Scientist: How does a small protein grip a surface that mixes exposed hydrophobic side chains with charges of both signs? That is the problem at this site on an archaeal TerB family tellurite resistance protein.

The target sequence is: MLPDSIDLISDEQKRLYISTLIIICGADGELVREEMAALESAMGQALIHPEGRADLRQTLVNIPKLNPILDRLELTTARLALRDGFIIAACDGDYADEEISILQKIKEKAELSDEVFQQLMEWVQDGWVWHTKGRTIIDVNLLGDDKIHLDSK

The starting binder, a 92-residue minibinder, is: GIREEIEKELKKAKNIDDILLVVWDVLKSTDDDEDKLYVLKQALKNSKPEYKEETYYTLKGAFYKFFISKYKYNPFVYIQIDYYFKKYILDN

The predicted pose of the binder on its target:
Amino acid sequence: MLPDSIDLISDEQKRLYISTLIIICGADGELVREEMAALESAMGQALIHPEGRADLRQTLVNIPKLNPILDRLELTTARLALRDGFIIAACDGDYADEEISILQKIKEKAELSDEVFQQLMEWVQDGWVWHTKGRTIIDVNLLGDDKIHLDSK
Amino acid sequence: GIREEIEKELKKAKNIDDILLVVWDVLKSTDDDEDKLYVLKQALKNSKPEYKEETYYTLKGAFYKFFISKYKYNPFVYIQIDYYFKKYILDN
């Protein structure tokens, strides 16, 4: 998650923001380790009180329904949840259809266009490309990634 | 002082929620960055193996909030956050 705008929203909205991320992570089955790490980091960035964290973690056993959460999101919260929802959904590879469906409903609540939705998806992909390119420029094999030879500037 | 109180409270901790409550209380009550770093470091040290990974990621989130958000327009500091967190929190 980006540590930039979470202080713009209330403590109630912070919990709804985390609940929205939980729903995205649970859309296609059990959470993977990377998604859990991202959720824990998001709760830490939001300074969720430990009792609230415990409550949110219990929802992982029974993933809440999206529509009641969406009805309570303020506009700023929906926009943050959409952007960061793209980031967390990308943690384990390609976007599942179930995750895209949830992200589309959040986009509607966020009052953003299909063009912005596509831009966010591309923005996350561009971030991975940017990070990977920095590694290949110095010719360092990280995490078993394919080595790219840099013949040009 | 505050560091002795942190150590005392963390020794009493029986689960991750106790650990995180000490952290939460300190982060909410102090403006001293060194005391913030101290509580993060001690919280991880006092975490039992069965929940240490969860503690690690929650504390990393808090570290991002307090120490990286002020550099959000400097991409070289921002992309090095895992290095700085490991250096300042895992440093033995």

Colleague: Every structure here is a model, and every effect on binding is predicted from it, not measured. Each design is made from, and compared with, the best so far, called the template.

Scientist: Binder I16 in helix 2 only grazes target R53, and Y57 in helix 4 rests against target A37. How do I16→E and Y57→H together alter recognition?

Colleague: Predicted recognition improves, and this becomes the template. E16 forms a salt bridge with target R53, while H57 keeps the contact with target A37. The new charge pair is a plausible cause, but neither substitution is tested alone.

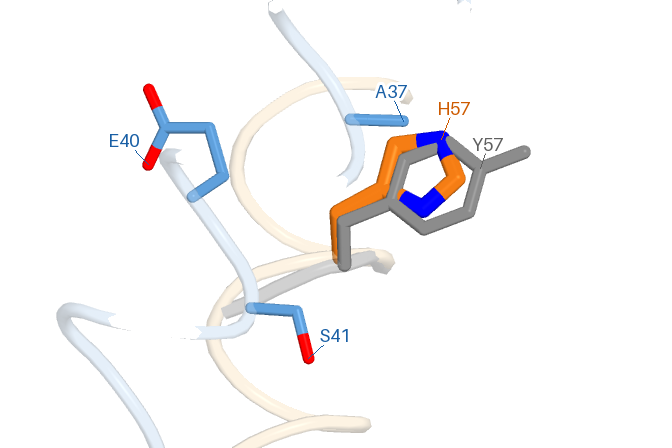
Y57→H near target A37, E40 and S41, with the old side chain gray, the new one orange and target residues blue. In every panel, a dashed line is a polar contact in that particular model; the discussion ignores those that don't recur across predictions.

Scientist: Binder A62 in helix 4 sits at the edge of contact with target G44, Q45 and L47. Is A62→F bad news for binding?

Colleague: Yes, predicted binding falls, so alanine stays. The ring lies against target G44 and L47, but binder K65 loses target I6 and binder I68 loses target P3. Its bulk may shift the helix.

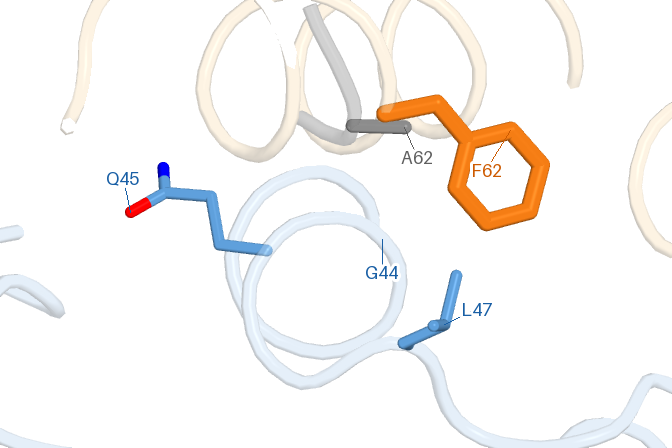
A62→F beside target G44, Q45 and L47.

Scientist: Binder W24 in helix 2 hydrogen-bonds to the backbone of target L47 and leans on target H49 and P50. Say what W24→Y, together with A62→L at that same lightly touching alanine, does to the interaction.

Colleague: It is predicted to loosen greatly, and the template stands. No reliable bound arrangement emerges. A lost hydrogen bond or crowding by leucine could be responsible, and this design cannot separate them.

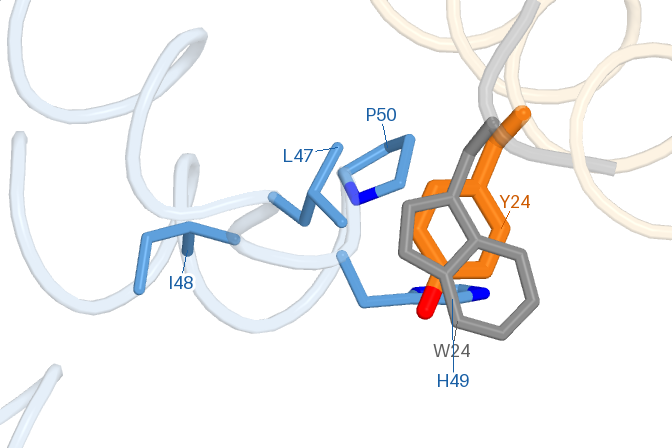
W24→Y beside target L47, I48, H49 and P50.

Scientist: Binder D17 in helix 2 forms a salt bridge with target R53. Does a design combining D17→E with W24→Y, again replacing the tryptophan on the target's loop, outperform the template?

Colleague: Yes, it is predicted to, and both substitutions carry forward. Y24 lacks the hydrogen bond but lies along target L47, I48, H49 and P50. E17 gives up its salt bridge and approaches the like-charged target E51, so the broader ring contact is the easier explanation, though unproven. Since tyrosine is tolerated here, suspicion for the previous result falls on binder L62.

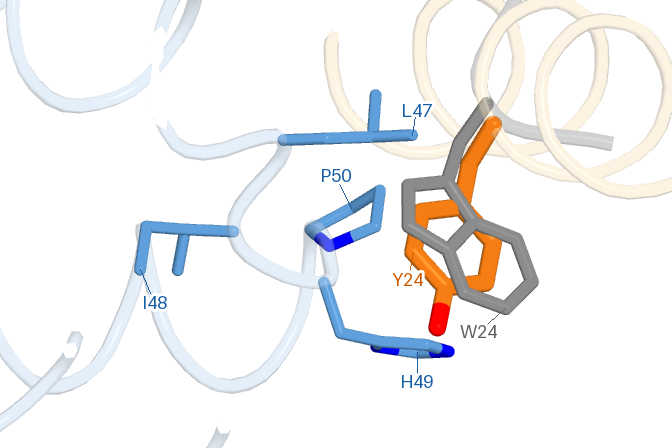
W24→Y with the target loop residues L47, I48, H49 and P50.

Scientist: In this template, binder A62 nestles against target G44. How would binding shift with A62→F now?

Colleague: It is predicted to weaken sharply, so alanine remains. F62 again reaches target G44 and L47, but binder Y24 loses target I48, L27 loses target L47 and K65 loses target P3, despite gains elsewhere. Glycine lets a helix approach closely, and a large ring probably interferes with that fit.

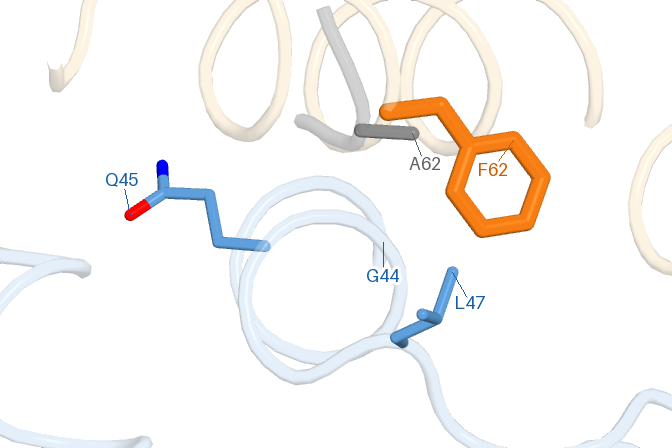
A62→F near target G44, Q45 and L47.

Scientist: Binder E16 pairs with target R53, and E54 in helix 4 lies against target R57. Do E16→Y and E54→R reduce affinity?

Colleague: Yes, predicted affinity drops steeply, and neither is kept. The model finds no convincing way to dock this design. Removing two acids and adding a positive charge near two target arginines probably spoils the charge match, though each substitution's share is unknown.

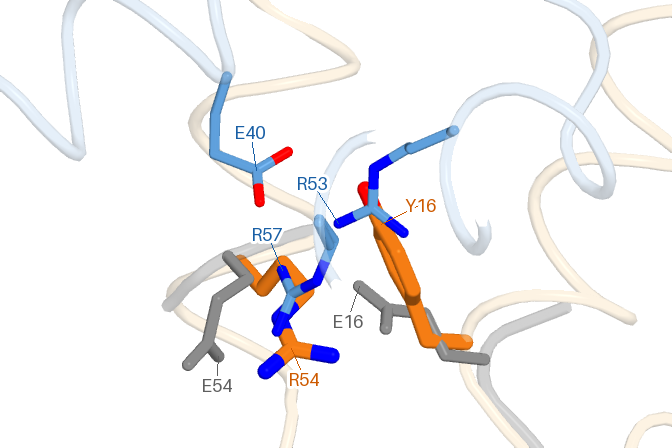
E54→R and E16→Y, overlaid on the earlier design's pose, with target E40, R53 and R57.

Scientist: Binder T58 in helix 4 hydrogen-bonds to target E40 and R53. How does T58→Y alter recognition?

Colleague: Recognition improves in the prediction, making this the template. Y58 settles against target M43, G44 and R53 and hydrogen-bonds to the backbone of target I48. Tyrosine seems to suit the spot by covering more surface while still offering a polar group, and as a lone substitution it earns the credit.

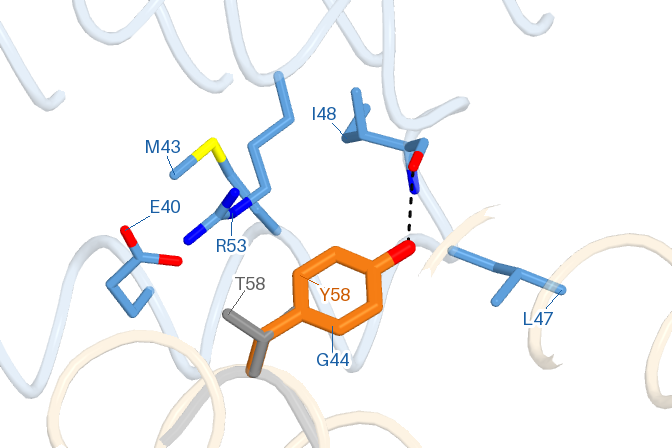
T58→Y among target E40, M43, G44, L47, I48 and R53.

Scientist: With binder Y58 making that hydrogen bond and those three ring contacts, is Y58→R bad news?

Colleague: Yes, very bad for predicted binding, so tyrosine stays. No trustworthy complex is modelled. Arginine is long and can donate hydrogen bonds, but it lacks the ring and would probably put positive charge beside target R53.

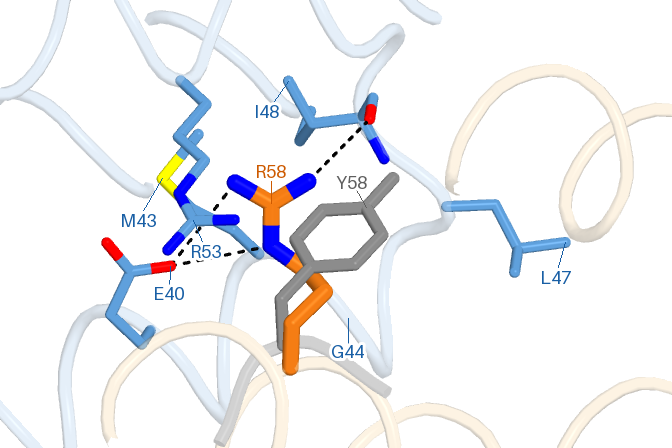
Y58→R among target E40, M43, G44, L47, I48 and R53.

Scientist: Binder E16 has its salt bridge to target R53, which T55 in helix 4 only brushes. Say what E16→A with T55→E does to the interaction.

Colleague: The modelled interaction loosens, and the template is unchanged. Neither A16 nor E55 keeps a consistent contact with the target. An acid apparently needs the right placement to engage the arginine, although E55 might also carry a cost of its own.

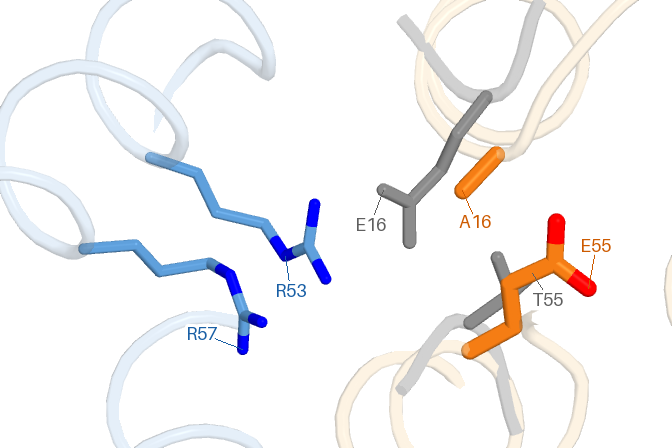
E16→A and T55→E near target R53 and R57.

Scientist: Binder Y58 bonds to the backbone of target I48, and G61, a turn along helix 4, just skims target S41, G44 and Q45. Does Y58→F with G61→N outperform the template?

Colleague: No, it is predicted to underperform badly and is dropped. Its placement on the target is uncertain. Phenylalanine lacks the hydrogen-bonding hydroxyl, and asparagine adds a side chain where the helices may have little room. Either could explain the result.

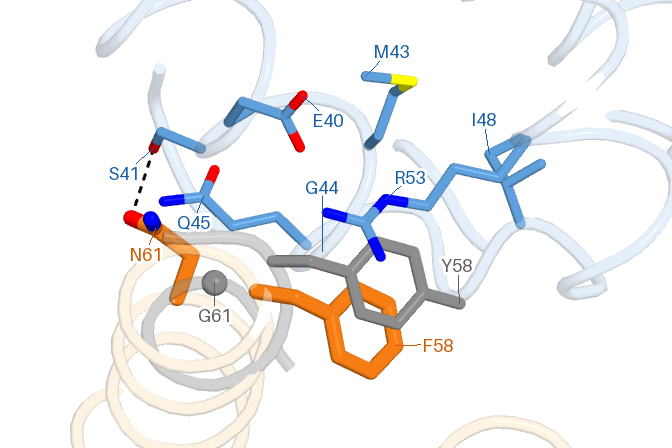
Y58→F and G61→N with target E40, S41, M43, G44, Q45, I48 and R53.

Scientist: Binder K65 in helix 4 stretches across target P3, I6 and Q45 and forms a salt bridge with target D7. How would binding shift with K65→H?

Colleague: It would likely weaken, so lysine is retained. H65 touches target Q45 and hydrogen-bonds to its backbone, but the other three partners are lost. Histidine, shorter and mostly neutral, probably cannot replace lysine's reach and charge.

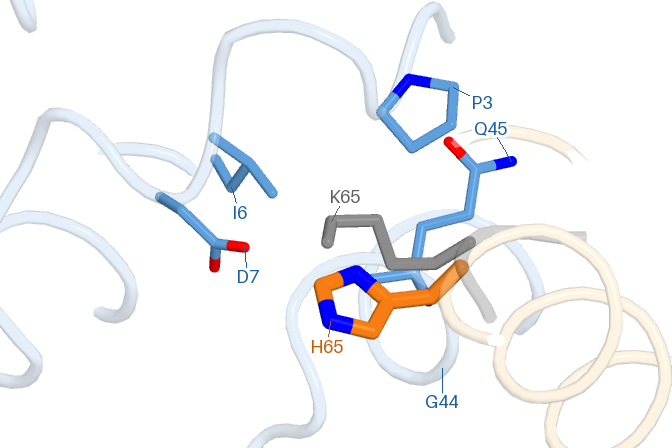
K65→H near target P3, I6, D7, G44 and Q45.

Scientist: Take binder E16, paired with target R53, and binder G61, faintly touching target S41, G44 and Q45. Do E16→W and G61→Q reduce affinity?

Colleague: Yes, the predicted loss is large, and both are discarded. No dependable binding geometry appears. Tryptophan cannot form the salt bridge, and glutamine may crowd the target helix. Both designs that enlarge binder G61 fare poorly, but each carries another suspect substitution.

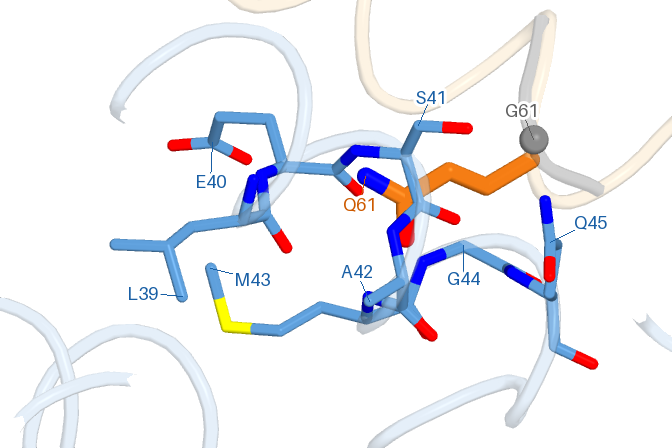
G61→Q, overlaid on the earlier design's pose, beside target L39 through Q45.

Scientist: Binder L20 in helix 2 rests on target P50 and R53. How does L20→R alter recognition?

Colleague: Predicted recognition worsens greatly, so leucine stays. R20 keeps both contacts and gains a salt bridge with target E40, yet it brings its charge close to target R53, and binder Y58 loses contact with that arginine. Repulsion and disturbed packing probably outweigh the new pair.

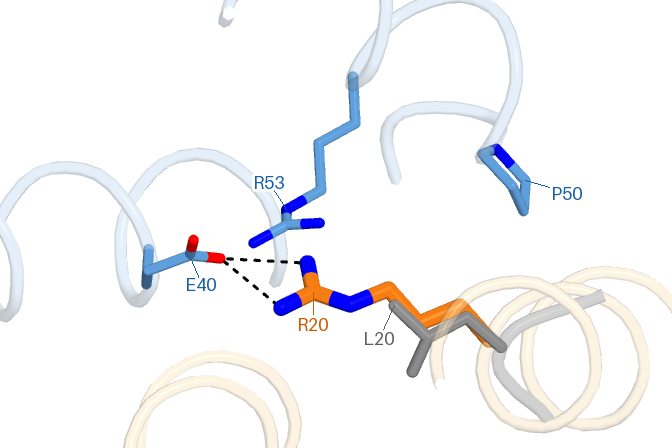
L20→R with target E40, P50 and R53.

Scientist: Binder K65 spans target P3, I6, D7 and Q45, while Y78 in helix 5 touches target L2. Is K65→R with Y78→M bad news?

Colleague: Yes, predicted binding declines, and the template stands. R65 keeps the salt bridge to target D7, bonds to the backbone of target Q45 and touches target L47. However, it loses target P3 and I6 and nears the positive target K14. M78 has no lasting target contact. Preserving the charge seems insufficient, though the loss could come from either position.

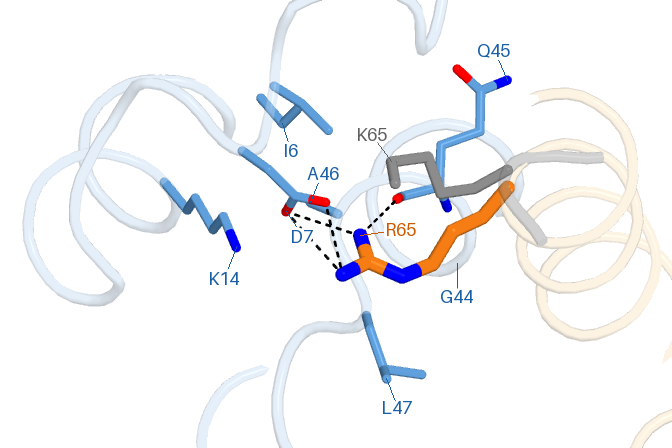
K65→R near target I6, D7, K14, G44, Q45, A46 and L47.

Scientist: Binder E17 sits near the like-charged target E51, and binder A62 fits against target G44. Say what E17→D with A62→I does to the interaction.

Colleague: It loosens in the prediction, so neither is adopted. D17 escapes the like charge but only grazes target P50, R53 and A54. I62 contacts target G44 and L47, while binder L27 and K28 lose target L47. That resembles the disturbance from phenylalanine, suggesting bulk is again costly, although aspartate may contribute.

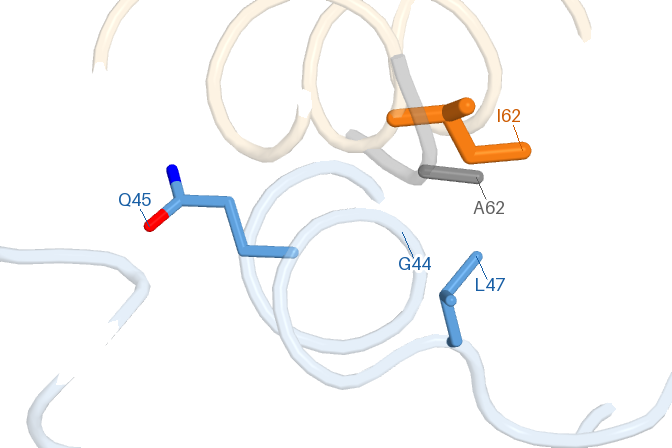
A62→I beside target G44, Q45 and L47.

Scientist: Which design is best overall?

Colleague: The one carrying I16→E, D17→E, W24→Y, Y57→H and T58→Y. It is predicted to bind far better than the start, with a confidently modelled interface.

Its sequence is: GIREEIEKELKKAKNEEDILLVVYDVLKSTDDDEDKLYVLKQALKNSKPEYKEETYHYLKGAFYKFFISKYKYNPFVYIQIDYYFKKYILDN

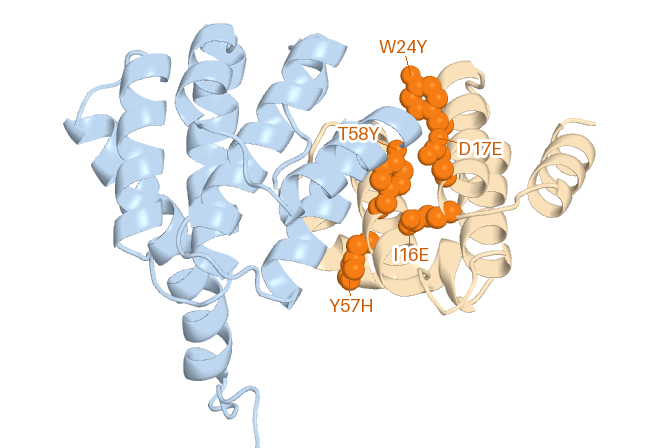
The final complex, with the target pale blue, the binder pale orange and side chains that differ from the start as orange spheres.

Scientist: So what does this target want from a binder?

Colleague: The predictions favor close packing around the target's stretch from M43 to P50, flanked by matched charges. On binder helix 2, that means an acid at 16 for target R53, leucine at 20 against target P50, and an aromatic ring at 24 along the loop. On helix 4, they favor tyrosine at 58 for packing and a backbone hydrogen bond, alanine at 62 opposite target G44, and lysine at 65 reaching target D7. Glycine at 61 looks safest, though the evidence is indirect. Binder E53 pairing with target R33 and binder I79 against target W130 also persist, but are untested.

The predictions argue against positive charge near target R53 and extra bulk facing target G44 from binder position 62. A new contact there, or even a new salt bridge at binder position 20, can come with weaker predicted binding when neighboring contacts are lost.